The binder covers a long, mostly hydrophobic surface formed by helices of the target, a bacterial mobilisation domain-containing protein from Bacteroidales. Leucines, isoleucines and aromatic rings line this surface, with polar side chains along its edges. The binder, a 64-residue miniprotein, lays two helices along it. All structures and binding outcomes here are computational estimates, and none has been measured.

Target sequence: MERKTKRLWIRISAQDAELIKQKATNYKTVSSMIWDAIKQFDDTGTKRKIAALNEMTAFYKKYQQDLAWMGGNFNQVVKRANELAIANELTLPYFEKVLYPQIMELQKLLTAIKQEQHQIAKRLTR

Starting binder sequence: MEELLEELSEILDEAIDVADEIKKEMKESGDPGSPEIPDLLKKLKKLVKKILRLFAIFRRFIRR

This is the structural model for those sequences.
Amino acid sequence: MERKTKRLWIRISAQDAELIKQKATNYKTVSSMIWDAIKQFDDTGTKRKIAALNEMTAFYKKYQQDLAWMGGNFNQVVKRANELAIANELTLPYFEKVLYPQIMELQKLLTAIKQEQHQIAKRLTR
Amino acid sequence: MEELLEELSEILDEAIDVADEIKKEMKESGDPGSPEIPDLLKKLKKLVKKILRLFAIFRRFIRR
């Protein structure tokens, strides 16, 4: 560890002095207690919010494109299903082979988005 | 920001639930002509559009 060559002077109240004395009881020096507190101090609340916002931006840019594409495909499948229903030509194979797989894929994407949104929201509230 | 995230979470939950309901109706009905399925499909489509709208708003908010 390098030599300590700088001093820090702060003005404190009598109350503050008593608190520092109590907190430093189990330390060799007040300086060592302060350094331990600084090393344990975590300013990541702000850093976590910035990192979460950056992750959220990248995440939404990615999922916006996937969701828009899948939503467009879903819209076409629904339009075709409605046309077939009006003509009394909507069949069970169309449901099973076309419509159901599209709903399954859309639900998988929505679930993935929700899981990632939940993790980002968790970081923002800490 | 937290209000937008809460709204997104609620709409995602609703969309996932509607997708489950469509899958359930398809299994129980076995009949392509079930009257509930067109309405549920329309609802799911609207919820997806809401999510995309929230993404656009949220992205603009973050850019600041």

Each mutant is made from the baseline, the best design so far, and compared with it. The starting binder is the first baseline.

## Mutant 1: position 58

The binder takes isoleucine in place of Phe58, which lies late in its second helix against target Met56. The ranking is about the same, so the baseline stays. Ile58 rests on target Tyr60 instead, and binder Arg59 gains a hydrogen bond to target Gln64. An aromatic ring seems unnecessary here.

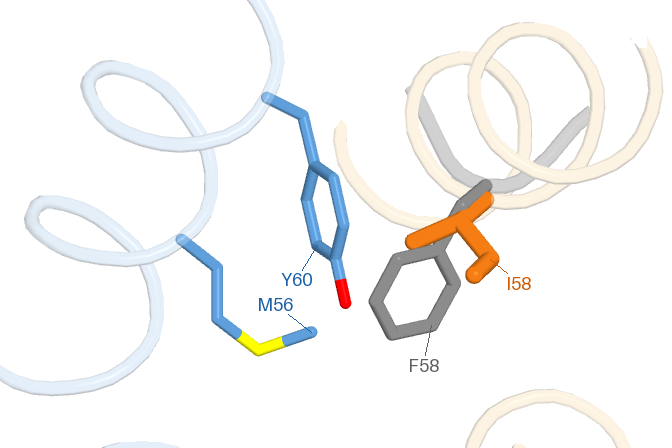
Isoleucine (orange) in place of Phe58 (gray), with target Met56 and Tyr60 (blue). Each close-up shows one of several predicted models, with close polar atoms joined by dashes; only those that persist from model to model count as bonds in the text.

## Mutant 2: positions 5, 12 and 13

The first helix receives tyrosine in place of Leu5, glutamine in place of Leu12 and glutamate in place of Asp13. Leu5 contacts target Met56, Gln117 and Ala121; Leu12 sits against target Leu110, Ile113 and Lys114; Asp13 forms a salt bridge with that lysine.

This mutant ranks lower. Tyr5 loses target Met56, Gln12 trades its packing for a hydrogen bond to target Gln117, and Glu13 touches the lysine without the salt bridge. Lost hydrophobic contact and charge pairing may both contribute.

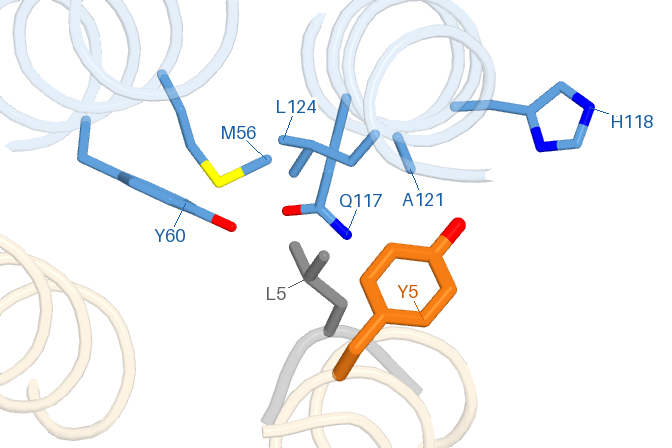
Tyrosine in place of Leu5, with target residues including Met56, Gln117 and Ala121.

## Mutant 3: positions 22, 23 and 52

The replacements are lysine in place of Ile22, tyrosine in place of Lys23 and glutamate in place of Leu52. Ile22 touches target Ile103; Lys23 reaches target Tyr100, Ile103 and Gln107; Leu52 covers target Leu67 and Ala68.

Predicted affinity decreases. The binder sits differently, with Lys22 and Glu52 making no lasting contact and Tyr23 meeting target Leu92, Phe95 and Glu96. Putting charges opposite hydrophobic patches is a plausible cause, though no replacement is isolated.

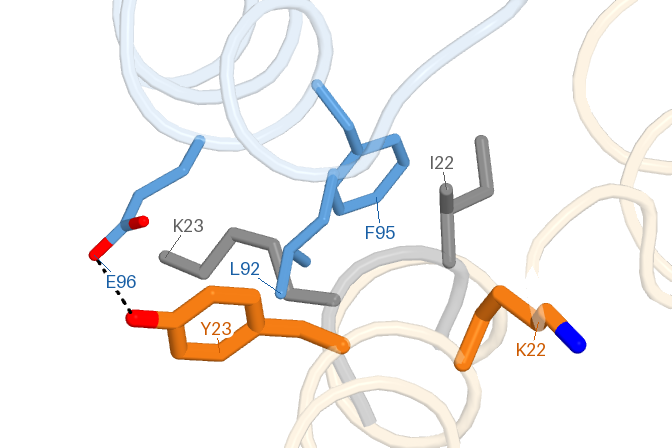
Tyrosine in place of Lys23 and lysine in place of Ile22, with target Leu92, Phe95 and Glu96 and the old binder overlaid on the new pose.

## Mutant 4: positions 16 and 62

This mutant has histidine in place of Ile16 and phenylalanine in place of Ile62. Ile16, midway along the first helix, lies among target Gln107, Leu110, Thr111 and Lys114; Ile62, in the tail, touches target Met56 and Thr57.

It ranks worse. In an altered pose, His16 meets target Tyr100, Ile103 and Gln107, and Phe62 meets target Thr57 and Tyr60. A polar ring may fit Ile16's site poorly, but either replacement could be responsible.

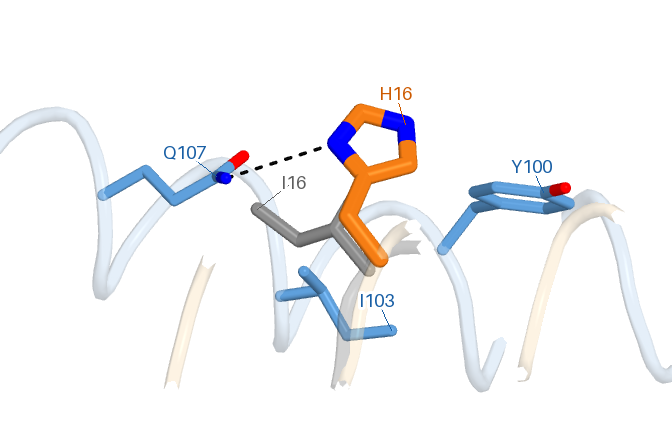
Histidine in place of Ile16, with target Tyr100, Ile103 and Gln107 and the old binder overlaid on the new pose.

## Mutant 5: position 13

Glutamate in place of Asp13, the salt-bridge partner of target Lys114, now comes alone. The design is predicted to bind far worse. The binder shifts, leaving Glu13 without a steady partner. Both mutants with Glu13 lack the bridge, suggesting that side-chain length matters as well as charge. The contacts do not explain why mutant 2 suffers less.

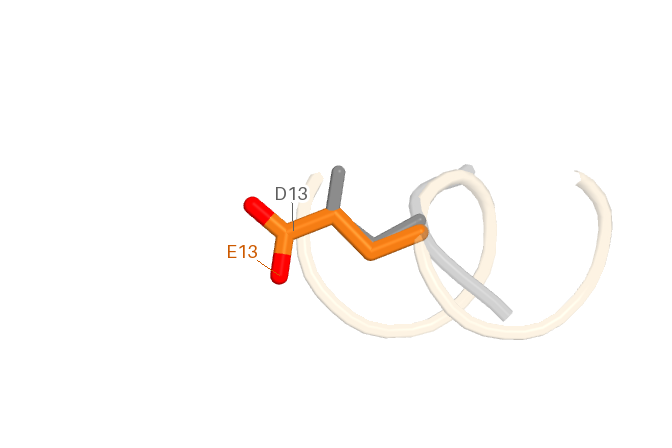
Glutamate in place of Asp13, with the old binder overlaid on the new pose and no target residue near enough to draw.

## Mutant 6: positions 23, 32 and 41

Here the binder carries tyrosine in place of Lys23, leucine in place of Pro32 and isoleucine in place of Leu41. Lys23 hydrogen-bonds to target Gln107; Pro32, in the connecting loop, touches target Leu90, Thr91, Leu92 and Phe95; Leu41 nestles against target Phe74, Val78 and Leu99.

The mutant ranks far lower. It cannot be placed reliably on the target, so contacts offer no explanation. Tyr23, shared with mutant 3, is one suspect.

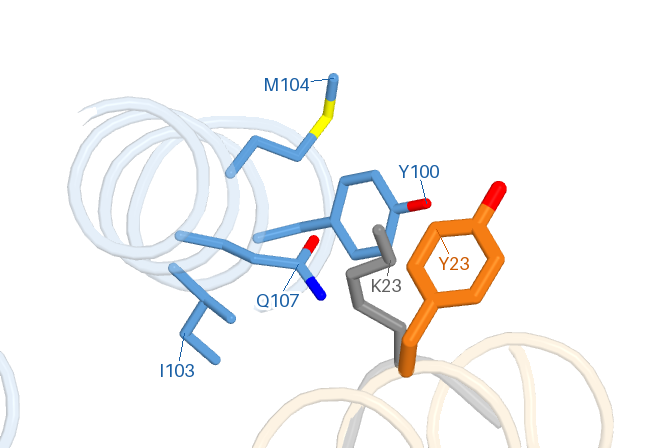
Tyrosine in place of Lys23, with the mutant overlaid on the baseline pose beside target Tyr100, Ile103, Met104 and Gln107.

## Mutant 7: position 41

The second helix takes proline in place of Leu41, which contacts target Phe74, Val78 and Leu99. Predicted affinity decreases sharply. The pose changes, and Pro41 has no consistent hold on the target. Proline lacks a backbone amide hydrogen, so it probably disturbs the helix besides removing leucine's packing.

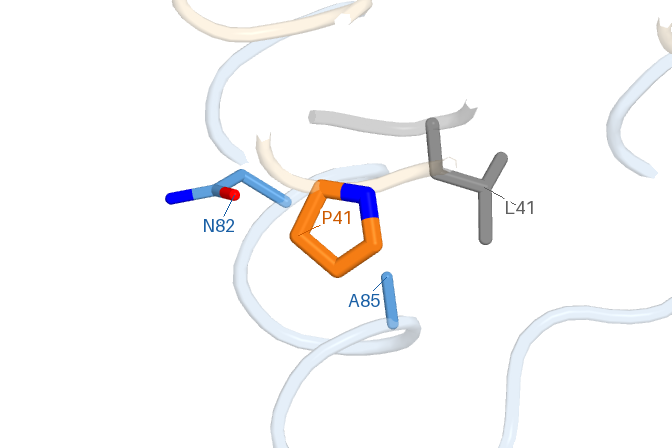
Proline in place of Leu41, with target Asn82 and Ala85 and the old binder overlaid on the new pose.

## Mutant 8: position 58

The replacement is methionine in place of Phe58, next to target Met56. Predicted affinity is essentially unchanged, and the starting binder remains the baseline. Met58 keeps that contact and adds target Phe59. As in mutant 1, this position appears to accept different hydrophobic shapes.

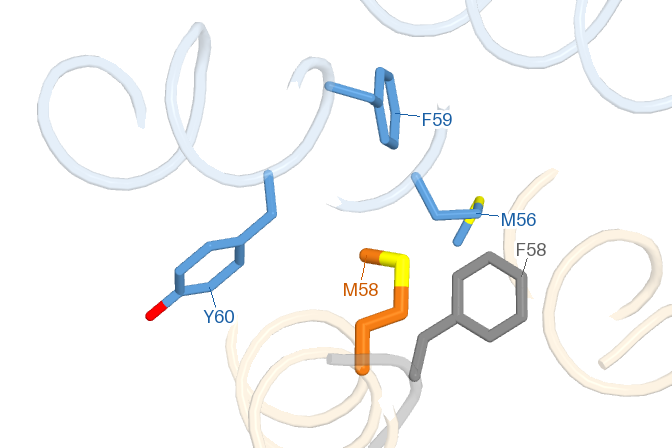
Methionine in place of Phe58, with target Met56, Phe59 and Tyr60.

## Mutant 9: positions 16, 59 and 62

This design combines leucine in place of Ile16, tyrosine in place of Arg59 and leucine in place of Ile62. Ile16 presses against target Leu110, Thr111 and Lys114; Arg59 has no regular partner; Ile62 touches target Met56 and Thr57.

It ranks far worse. No dependable binding arrangement emerges, leaving the cause unresolved. Ile16 is also replaced in mutant 4, which hints that its particular branching matters.

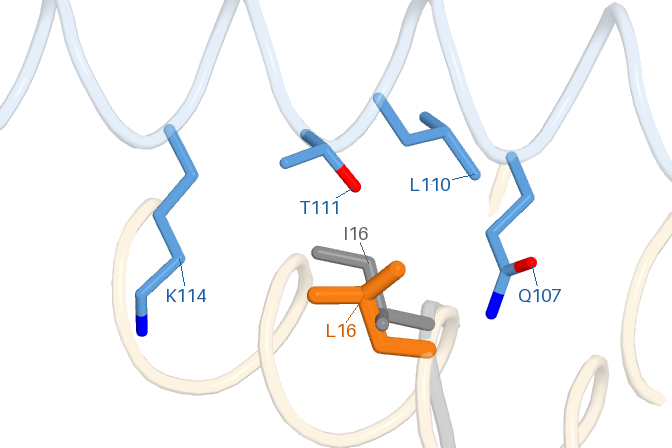
Leucine in place of Ile16, with the mutant overlaid on the baseline pose beside target Gln107, Leu110, Thr111 and Lys114.

## Mutant 10: positions 5 and 32

The binder receives methionine in place of Leu5 and tyrosine in place of Pro32. Leu5 contacts target Met56, Gln117 and Ala121, while Pro32 lies against target Leu90 through Leu92 and Phe95.

The mutant ranks higher and becomes the baseline. Met5 lies along target Met56, Gln117 and Ile120, retaining the backbone hydrogen bond with that glutamine. Tyr32 touches only target Phe95, which binder Ile37 no longer reaches. Flexible methionine may fit its patch better, or the aromatic pairing may help; the effects are not separated.

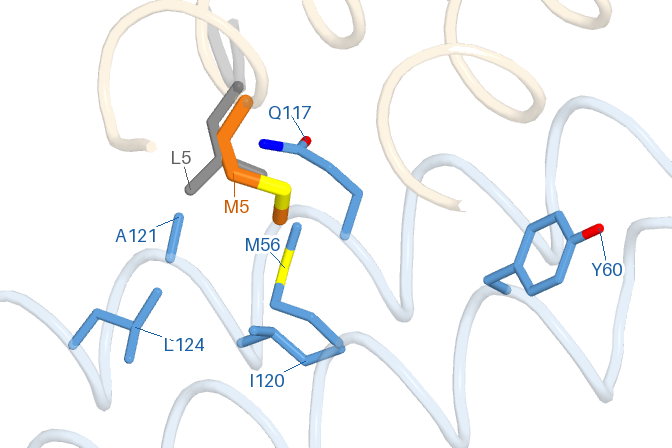
Methionine in place of Leu5, with target residues including Met56, Gln117, Ile120 and Ala121.

## Mutant 11: position 41

Methionine goes in place of Leu41, facing target Phe74, Val78 and Leu99. The design is predicted to bind worse. Met41 reaches the same partners, while binder Ile16 loses target Thr111. The local contacts do not explain the drop, though leucine's compact shape may suit this site better.

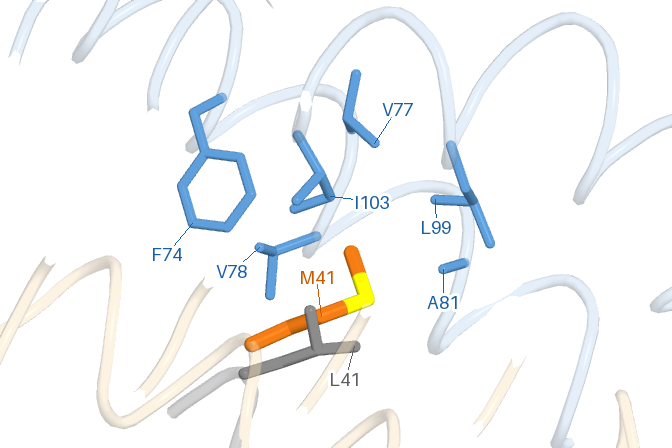
Methionine in place of Leu41, with target residues including Phe74, Val78 and Leu99.

## Mutant 12: positions 19, 55 and 59

The replacements are methionine in place of Ala19, tyrosine in place of Phe55 and isoleucine in place of Arg59. Ala19 touches target Gln107; Phe55 is surrounded by target Phe59, Tyr60, Tyr63, Gln64 and Leu67; Arg59 now rests on target Tyr60.

This mutant ranks far lower. Met19 adds target Ile103, and Ile59 stays on target Tyr60. Tyr55 hydrogen-bonds to the backbone of target Tyr60 but loses target Phe59 and Tyr63. Binder Ile16 loses its backbone hydrogen bond with target Gln107 and its contact with target Thr111. The hydroxyl may displace the ring, or Met19 may crowd the first helix.

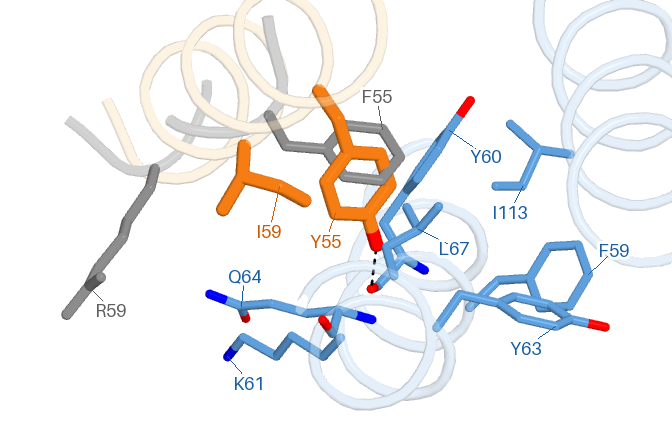
Tyrosine in place of Phe55 and isoleucine in place of Arg59, with target residues including Tyr60, Tyr63, Gln64 and Leu67.

## Mutant 13: position 45

The second helix takes glutamine in place of Lys45, which touches and hydrogen-bonds to target Asn75. Predicted affinity increases, and the replacement joins the baseline. Gln45 preserves the hydrogen bond and also settles against target Phe74 and Val78. A neutral amide probably suits this boundary between polar and hydrophobic surface better than a charge.

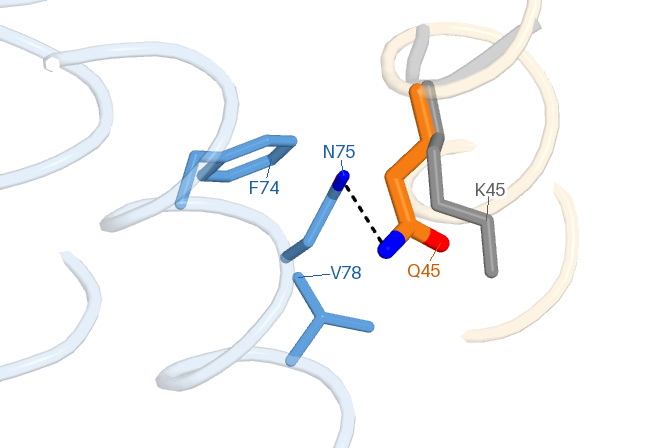
Glutamine in place of Lys45, with target Phe74, Asn75 and Val78.

## Mutant 14: positions 26 and 59

This design has isoleucine in place of Met26 and phenylalanine in place of Arg59. Met26, late in the first helix, contacts target Phe95, Leu99, Tyr100 and Ile103; Arg59 touches target Tyr60.

It ranks about level, so the baseline stays. Ile26 keeps only target Phe95 and Tyr100, while Phe59 of the binder spreads over target Tyr60, Lys61 and Gln64. Binder Tyr32 gains a hydrogen bond to target Asn82. Gains and losses may cancel.

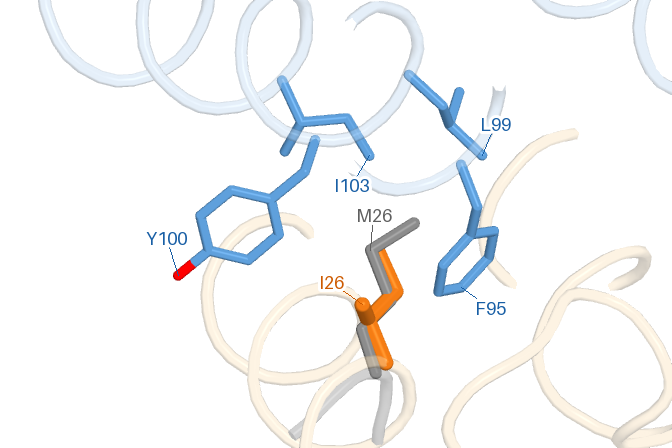
Isoleucine in place of Met26, with target Phe95, Leu99, Tyr100 and Ile103.

## Mutant 15: position 45

Arginine goes in place of Gln45, which contacts target Phe74, Asn75 and Val78. The mutant ranks worse. Arg45 still hydrogen-bonds to target Asn75 and touches target Phe74, but loses target Val78. Lysine also misses that valine, supporting the inference that a shorter, uncharged side chain fits better.

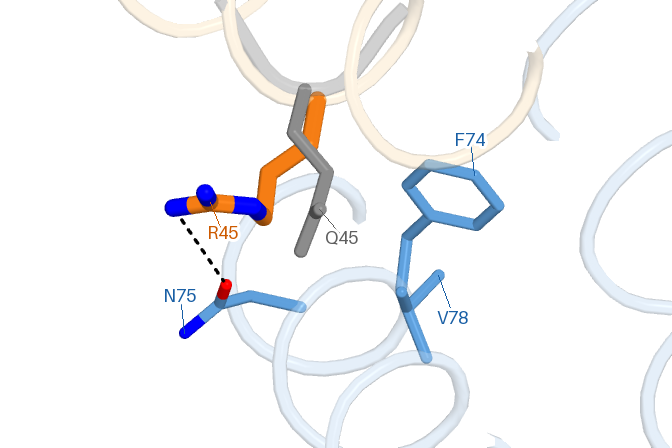
Arginine in place of Gln45, with target Phe74, Asn75 and Val78.

## Mutant 16: positions 9, 26 and 58

The binder carries glutamine in place of Ser9, isoleucine in place of Met26 and leucine in place of Phe58. Ser9 only grazes target Gln117; Met26 covers target Phe95, Leu99, Tyr100 and Ile103; Phe58 touches target Met56.

The design is predicted to bind better, and all three replacements enter the baseline. Gln9 hydrogen-bonds to the backbone of target Lys114, Ile26 gives up only target Ile103, and Leu58 moves onto target Tyr60. Glutamine's longer reach is a plausible source of the gain, since earlier mutants involving positions 26 and 58 rank level, but it is not tested alone.

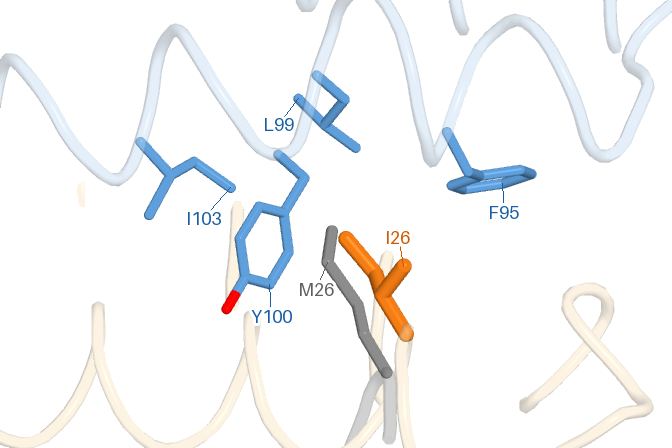
Isoleucine in place of Met26, beside target Phe95, Leu99, Tyr100 and Ile103.

## Mutant 17: positions 49, 52 and 62

The replacements are arginine in place of Lys49, glutamine in place of Leu52 and leucine in place of Ile62. Lys49 makes no persistent contact; Leu52 covers target Gln64, Leu67 and Ala68; Ile62 touches target Met56 and Tyr60.

The ranking hardly moves, and the baseline is kept. Arg49 remains free, and Leu62 keeps the same partners. Gln52 touches only target Leu67 and hydrogen-bonds to its backbone, perhaps offsetting the lost packing.

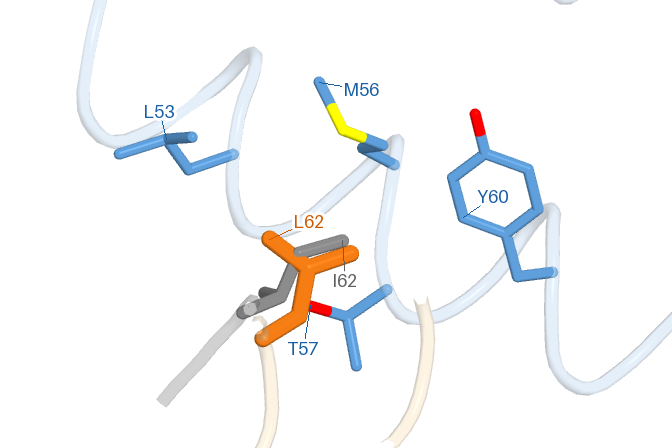
Leucine in place of Ile62, with target Leu53, Met56, Thr57 and Tyr60.

## The final design

Mutant 16 is the best overall and ranks far higher than the start, with a confidently predicted interface. It carries Met5, Gln9, Ile26, Tyr32, Gln45 and Leu58.

Final binder sequence: MEELMEELQEILDEAIDVADEIKKEIKESGDYGSPEIPDLLKKLQKLVKKILRLFAILRRFIRR

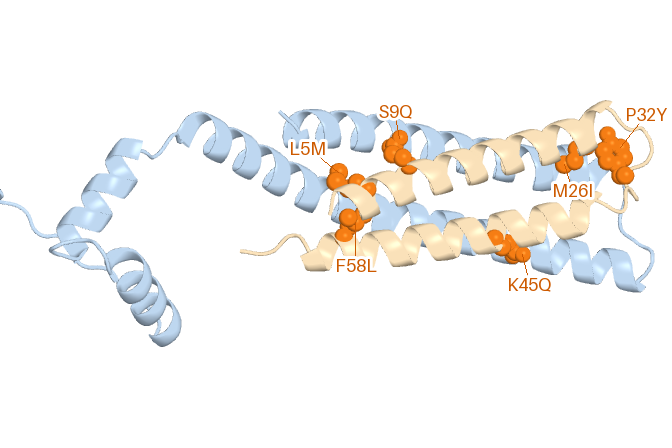
The final complex, with the target pale blue, the binder pale orange and side chains that differ from the start as orange spheres.

## What this target wants

The predictions favor a continuous hydrophobic face across both binder helices. On the first, Leu12 and Ile16 cover the area around target Leu110, while Ile22 and Ile26 meet the patch from target Phe95 to Ile103. On the second, Leu41 and Leu44 lie against target Phe74, Val48, Ile51 and Leu52 meet target Leu67, and Phe55 sits by target Tyr60 and Tyr63. At binder position 41, leucine outranks both methionine and proline. Binder Met5 and Tyr32, at opposite ends of the interface, are favored as a pair.

At the edges, the predictions favor polar side chains of suitable length: aspartate at binder position 13 for target Lys114, and glutamine at 45 for target Asn75 and its hydrophobic neighbors. Binder Lys23 and Gln9 add hydrogen bonds, though their individual value is untested. Binder position 58 accepts several hydrophobic residues.

The clearest things to avoid in the binder, on these predictions, are proline or methionine at 41, glutamate at 13 and a long, positively charged side chain at 45. Charges at 22 and 52, tyrosine at 23 or 55, and replacements of Leu12, Ile16 or Ala19 also look unfavorable, but that evidence comes only from combined replacements.